Reading an antibody interface with a YgiT-type zinc finger protein

A tryptophan in a loop is the landmark of this site, which also takes in aromatic strand residues and an acidic helix face. The target is a YgiT-type zinc finger protein from a Candidatus Woesearchaeota archaeon, possibly just one domain of it. All structures and binding outcomes here are computed predictions, and none comes from an assay.

Target: MIKCYECGKGNLLKKQAEYRQYDILIGKFPAEVCSKCGEVFFSSESVDKIEEKLKKKNLWGLGSQTTIGTSGNSLDIKLGKKLVEFFDLQKGQRVIIEPKSSNRFEVEIVK

Starting antibody Fv: VH: EVQLQESGTELVKPGASVKISCKASGYTFTYDATHWVKQRPEQGLEWIGYINRGFGLLKYNEKFKVKATLTADQSSSTAYMQLNSLTSEDSAVYFCKRTLNPDNPIGYWGQGTTLTVSS VL: DIELTQSPSSLSASLGGKVTITCKASQDISKYLGWYQHKPGKGPRLLIHYASELQPGIPSRFRGSGSGRDYSFSISNLEGGDIATYYCLQYYKSQTFGGGTKLEIK

Structure prediction before any mutation:
């Protein structure tokens, strides 16, 4: 019996499990699920399939690194093309900006 | 200010096992991925695999599937790589690289851990 | 597995000059290719990702291009600080590094 890698107490049960990214269901894949804490662990074979579906859905590589820029007297941040496509962003859309910590803020797209 | 601190240089005997650590400081990401990379002078860089505890993802380069075991402790922001049945071919510098997710190379690198396997 | 053939394995160039390094993949990798600079005693430094996108703080004299299987990387106006080994990395499926290119400056 293989014990859970997270809690150390439950047994790992082989079953199909859902994988979601950005609140999008990518699919169900073979996984090990802890009988006690419910943690899900995907094998390399399942991860390969997950990655292929992410690529087919254009969800691969959305993250980027950038710098604060300027627009007139204001500061700005350029949004990457993949991010614009993922959120279907349009000129004139409203957003709400909320500080979350001393070095984080959240941007919510208002539809 | 973000730093990855790897465990120090290891001198070990053939047949033994070693566990290399990679601790993050200066940031906390629940869903970051830790990659491991092997460097040998004449062989360049080889990717070993990655672990992402937040999404339950674990992937190995087939060459290292038996040699390496990747784990992580989210509470201490520390990832680990255990290398088993050490031989002289395992003598190398091992880097950890932590990324925001496994789908791109953007992230931070540790300083490297030198492993020497000798009798 | 995806193989990367990086050429040349070594280069020698003059200060102020230009070098070009190529990386050919065994299959289409859809621009999921990065370029790293690696100096002894330090971790690799990502210069470019997604074939052509410069990381913050990397000067524009570093340039990447390509698509499909064929990618190139160039450094213009070479400086002494550019002495390093350069690697391409594909991250389309798993990760594979190219064989590396050692750059020396005369």

H: and L: mark the antibody's heavy and light chains, each numbered sequentially, and residues without a prefix belong to the target. At the start, CDR-H2 lies along Phe42 and Ser44, while CDR-H3 and the light chain surround Trp60. Each mutant is made from, and compared with, the working design, the best so far.

1. What happens with H:T28W/H:K59N/L:Y50Q/L:K93E, spread over four CDRs? Result: predicted affinity is far lower. No reliable pose emerges, so the new contacts are unknown. H:Lys59 in CDR-H2 had formed salt bridges with Asp48 and Glu51, whereas the other three residues only grazed the target. Losing that charge is a plausible cause, though untested alone.

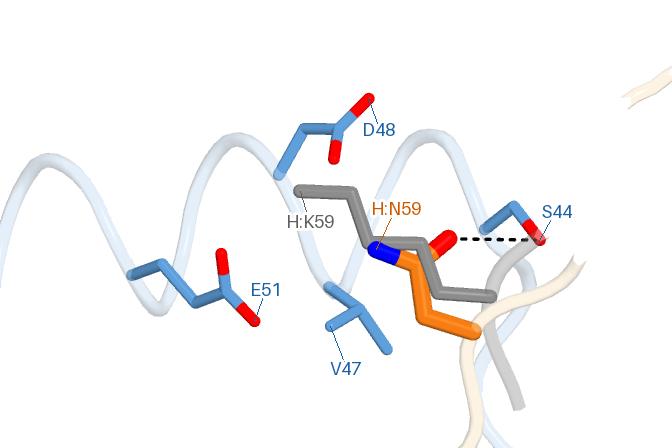
H:K59N near Ser44, Val47, Asp48 and Glu51, with the old side chain gray, the new one orange and target residues blue. Each close-up shows one of several predicted models, with close polar atoms joined by dashes; the text goes by what most predictions agree on, which may be fewer bonds.

2. What does adding a hydroxyl in CDR-H2, H:F55Y, do? Result: it is predicted to stabilize the complex. Phenylalanine rested against Tyr19, and tyrosine keeps that contact while also reaching Gln21. A ring with a polar tip seems to suit these aromatic and amide neighbors. This becomes the working design.

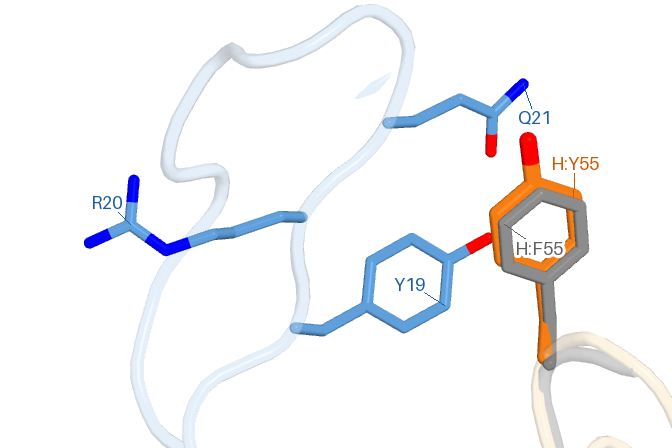
H:F55Y beside Tyr19, Arg20 and Gln21.

3. How does lysine fare at the neighboring glycine, H:G56K? Result: the mutant is a poorer predicted binder. Lysine touches Val40, and both it and H:Arg53 gain salt bridges to Glu39, but glycine's backbone hydrogen bond with Phe42 disappears. In this setting, the new charge pairs apparently fail to repay that loss.

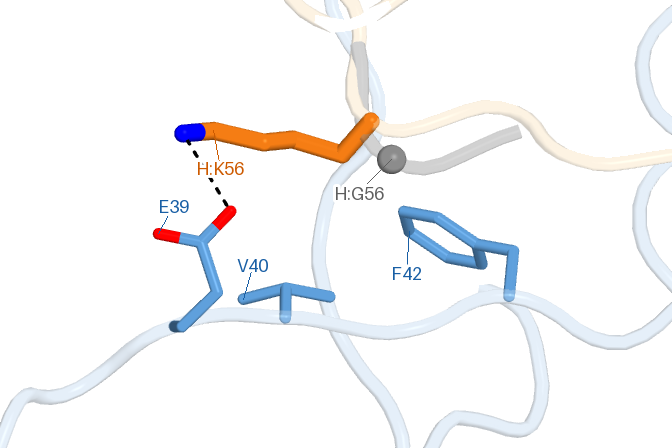
H:G56K with Glu39, Val40 and Phe42.

4. What about two bulkier side chains in CDR-L2, L:Y50W/L:Q55Y? Result: predicted affinity is lower. Tryptophan keeps the contact with Lys82 and adds Gly61, while tyrosine preserves the hydrogen bond to Gln65 and also leans against it. These contacts do not explain the decline.

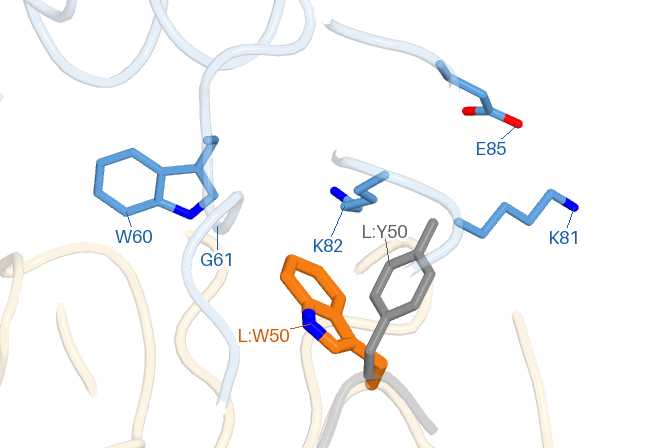
L:Y50W among Trp60, Gly61, Lys81, Lys82 and Glu85.

5. Where does H:R53N/H:L58F/L:Y32L/L:S52N lead? Result: it is predicted to destabilize the complex greatly. In CDR-H2, asparagine cannot make arginine's salt bridge with Glu6, and H:Phe58 meets Phe41 but loses the backbone bond to Ser44. In CDR-L1, leucine only brushes Trp60, giving up tyrosine's packing and its hydrogen bonds to Trp60 and Lys82. L:Asn52, like the serine, makes no lasting contact. Any of these losses could contribute.

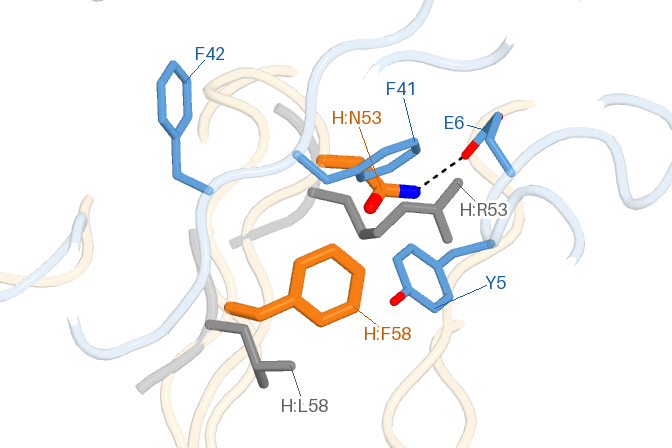
H:L58F/H:R53N with Tyr5, Glu6, Phe41 and Phe42.

6. What follows from two new charges, H:G56E/L:Y50K? Result: this is a much poorer predicted binder. Glutamate sits close to Glu39, and lysine abandons tyrosine's contact with Lys82, so like charges may repel at both places. The pose shifts, and despite new hydrogen bonds elsewhere, H:Leu57 and H:Leu58 lose their hold on Phe42.

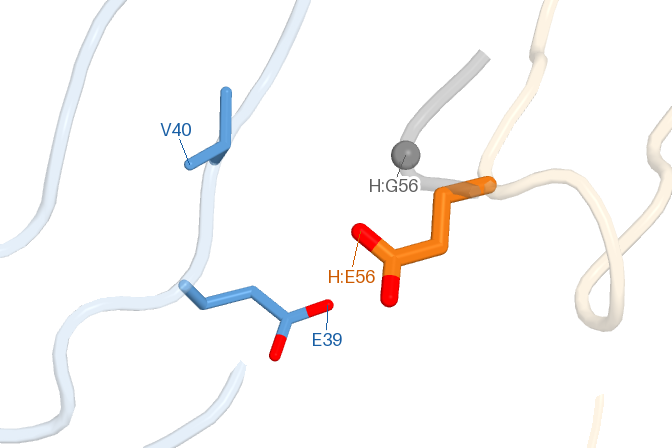
H:G56E near Glu39 and Val40.

7. How does a smaller hydroxyl-bearing residue do, H:Y55T? Result: predicted affinity drops. Threonine scarcely reaches Tyr19 and loses Gln21. H:Leu58 also loses its backbone bond with Phe42, although H:Thr28 gains a hydrogen bond to Arg104. A hydroxyl without the ring's reach appears insufficient.

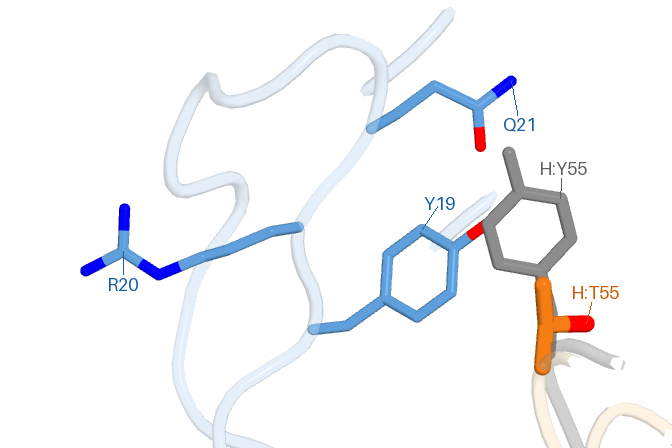
H:Y55T beside Tyr19, Arg20 and Gln21.

8. What is the effect of H:R53K/H:Y55M/H:L58V/H:D103V? Result: predicted affinity is much lower. Lysine retains the Glu6 salt bridge, and methionine still touches Tyr19 and Gln21. However, H:Val58 loses both backbone bonds, to Phe42 and Ser44, and framework H:Tyr60 loses its own to Ser44. In CDR-H3, valine stays against Trp60 but cannot make aspartate's hydrogen bond to the Gly61 backbone. The lost bonds are the likely cost.

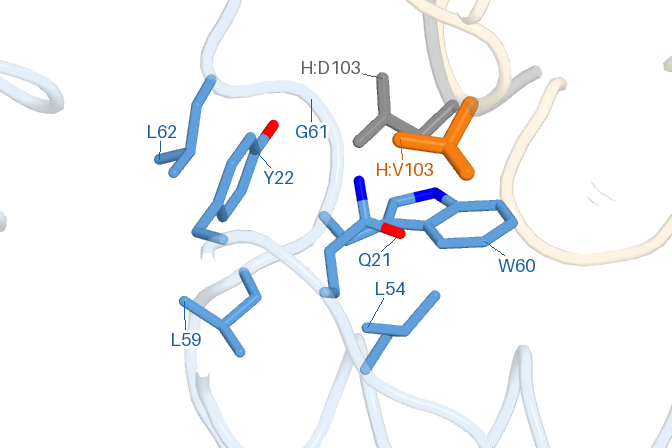
H:D103V with Gln21, Tyr22, Leu54 and the stretch from Leu59 to Leu62.

9. How does H:G56A/H:L58F/H:I106H/L:Q55S compare? Result: it is predicted to destabilize the complex. The backbone bonds at H:56 and H:58 survive, phenylalanine adds Phe41, and H:Arg53 pairs with Glu39. In CDR-H3, histidine hydrogen-bonds to Gln65 but gives up isoleucine's contact with Ser64, while L:Ser55 loses its bond to Gln65. With gains and losses mixed, no single cause stands out.

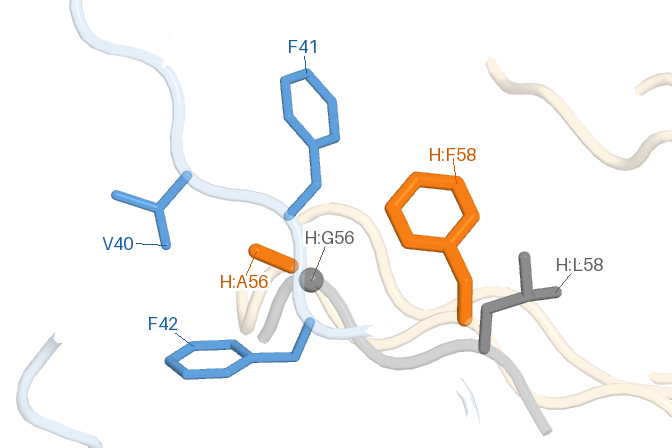
H:L58F/H:G56A along Val40, Phe41 and Phe42.

10. What comes of H:Y55F/L:S30Y/L:Q55E/L:Y91D? Result: the mutant is a poorer predicted binder. Phenylalanine loses Gln21, glutamate loses Gln65, and L:Tyr30 finds no partner. In CDR-L3, the backbone bond from L:91 moves from Trp60 to Lys55. H:Leu58 and H:Tyr60 also lose their backbone bonds to the target, so the damage looks widespread.

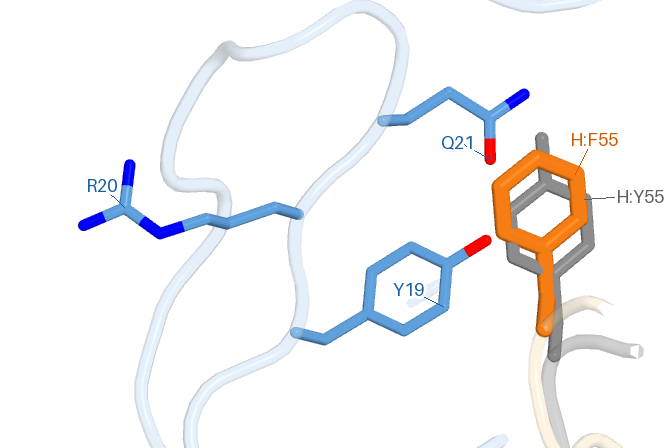
H:Y55F next to Tyr19, Arg20 and Gln21.

11. And the same heavy-chain swap with one CDR-L2 partner, H:Y55F/L:E53Q? Result: predicted affinity is lower. This time phenylalanine touches both Tyr19 and Gln21, and glutamine loses only a faint contact with Ser64. The contacts explain little, though the outcome agrees with the earlier preference for tyrosine at H:55.

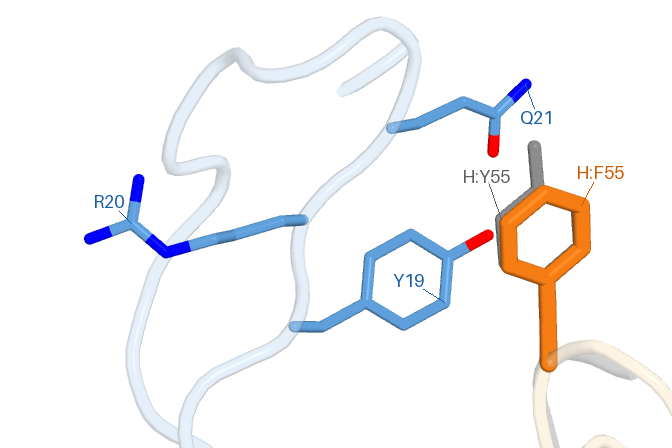
H:Y55F with Tyr19, Arg20 and Gln21.

12. What does H:Y55R/H:L57Y/H:P102I/L:S52R bring? Result: it is predicted to destabilize the complex severely. H:Arg55 hydrogen-bonds to Tyr19 and Gln21, H:Tyr57 bonds to Tyr19 and trades Phe42 for Ile50, and H:Ile102 settles against Trp60. L:Arg52 stays unengaged. Meanwhile H:Leu58 loses both backbone bonds and H:Lys59 leaves Val47, suggesting that the larger side chains push CDR-H2 out of alignment.

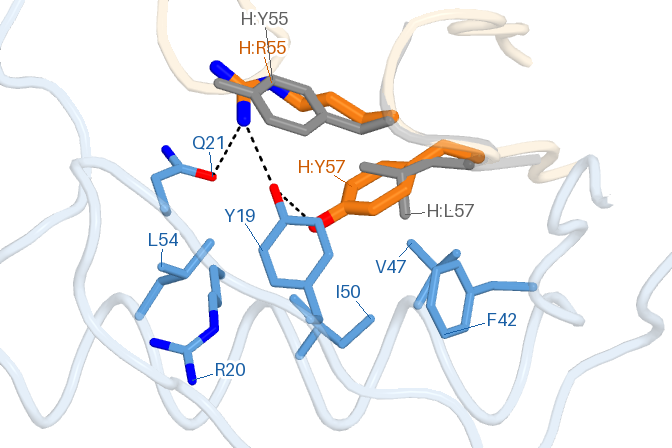
H:L57Y/H:Y55R among Tyr19, Arg20, Gln21, Phe42, Val47, Ile50 and Leu54.

13. How does H:T30L/H:I51L/H:G56K/L:Y32F turn out? Result: predicted affinity is higher. In CDR-H2, H:Leu51 reaches Tyr5, where isoleucine made no steady contact, and H:Arg53 joins it there. Unlike in mutant 3, H:Lys56 keeps the Phe42 backbone bond, and it lies against Phe41, as H:Leu58 now does. In CDR-H1, H:Leu30 grazes Arg104 and H:Thr28 gains a backbone bond to it. L:Phe32 stays on Trp60 without tyrosine's hydrogen bonds. Wider coverage of Tyr5 and Phe41 may explain the gain, but no swap can take sole credit. All four enter the working design.

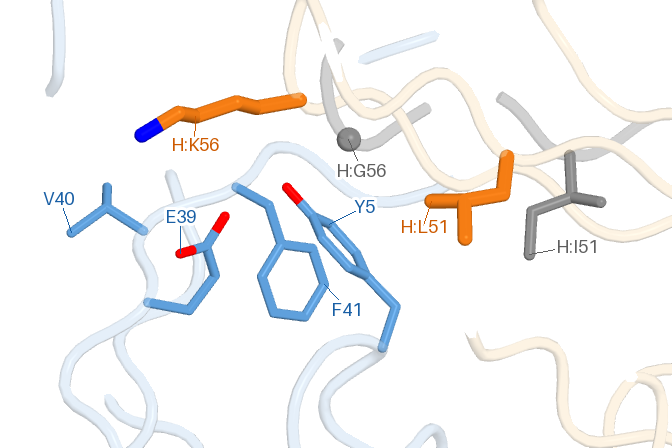
H:G56K/H:I51L with Tyr5, Glu39, Val40 and Phe41.

14. What if two CDR-H2 leucines turn basic, H:L51K/H:L58R? Result: the mutant is a far poorer predicted binder. Both positions lose Tyr5, and arginine hardly touches Phe41 and loses the backbone bonds with Phe42 and Ser44. The pose shifts, and H:Arg53 loses Tyr5 and Glu6. This aromatic patch seems to prefer nonpolar partners at these two positions.

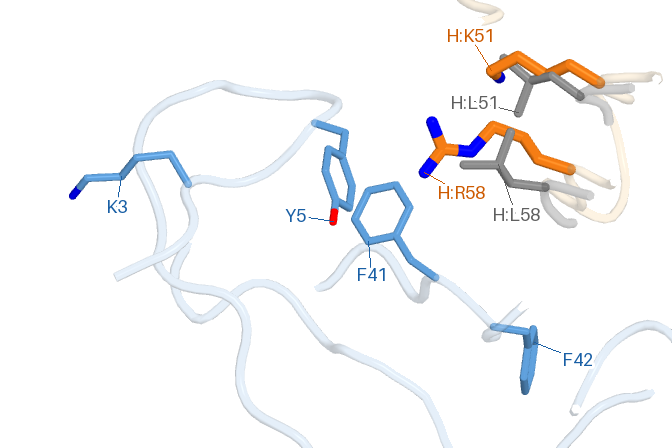
H:L58R/H:L51K near Lys3, Tyr5, Phe41 and Phe42.

15. What is the outcome of H:R53Y/H:P102S? Result: it is predicted to stabilize the complex. Tyrosine lies against Tyr5 and Glu6, replacing the Glu6 salt bridge with a hydrogen bond. Serine in CDR-H3, like proline, only brushes Trp60. Elsewhere H:Lys56 gains a salt bridge with Glu39, and H:Leu100 meets Gly63. The tyrosine is the more visible contributor, though neither swap is tested alone. Both are kept.

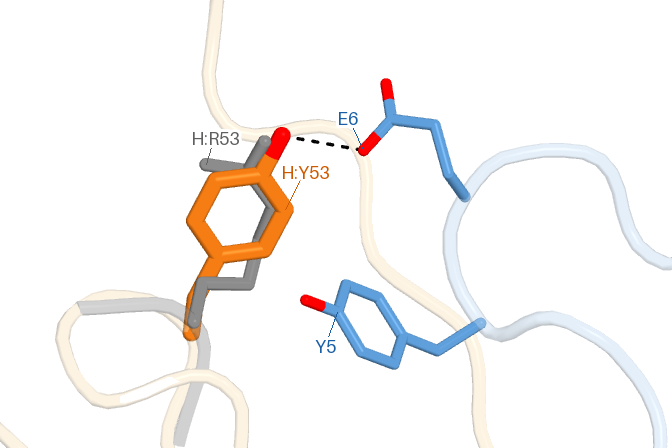
H:R53Y against Tyr5 and Glu6.

Mutant 15 is the best overall, a far better predicted binder than the start, with a confidently modelled interface. It carries H:T30L/H:I51L/H:R53Y/H:F55Y/H:G56K/H:P102S/L:Y32F.

Final design: VH: EVQLQESGTELVKPGASVKISCKASGYTFLYDATHWVKQRPEQGLEWIGYLNYGYKLLKYNEKFKVKATLTADQSSSTAYMQLNSLTSEDSAVYFCKRTLNSDNPIGYWGQGTTLTVSS VL: DIELTQSPSSLSASLGGKVTITCKASQDISKFLGWYQHKPGKGPRLLIHYASELQPGIPSRFRGSGSGRDYSFSISNLEGGDIATYYCLQYYKSQTFGGGTKLEIK

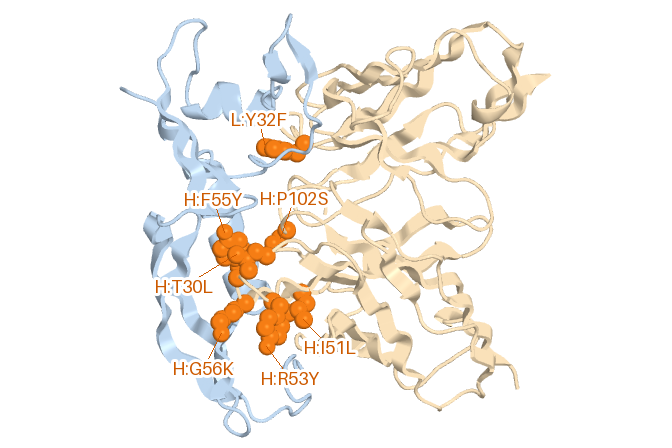
The final complex, with the target pale blue, the binder pale orange and side chains that differ from the start as orange spheres.

What, then, does this target want? The predictions favor a CDR-H2 that keeps its backbone bonds to Phe42 and Ser44. Around those bonds they favor leucines at H:51 and H:58 for the Tyr5 and Phe41 patch, leucine at H:57 against Tyr19, Phe42 and Val47, and tyrosine at H:53 for Tyr5 and Glu6. Tyrosine at H:55, facing Tyr19 and Gln21, has the most direct support. Lysine suits H:59, opposite Asp48 and Glu51, and suits H:56, opposite Glu39, in the designs where the Phe42 bond survives.

Around Trp60, the favored designs keep an aromatic ring at L:32 and aspartate at H:103, with L:Tyr50 on Lys82 and H:Ile106 and L:Gln55 on Gln65. The predictions argue against like charges facing Glu39 or Lys82, charged replacements for the leucines at H:51 and H:58, and extra side-chain contacts gained at the expense of CDR-H2's backbone bonds.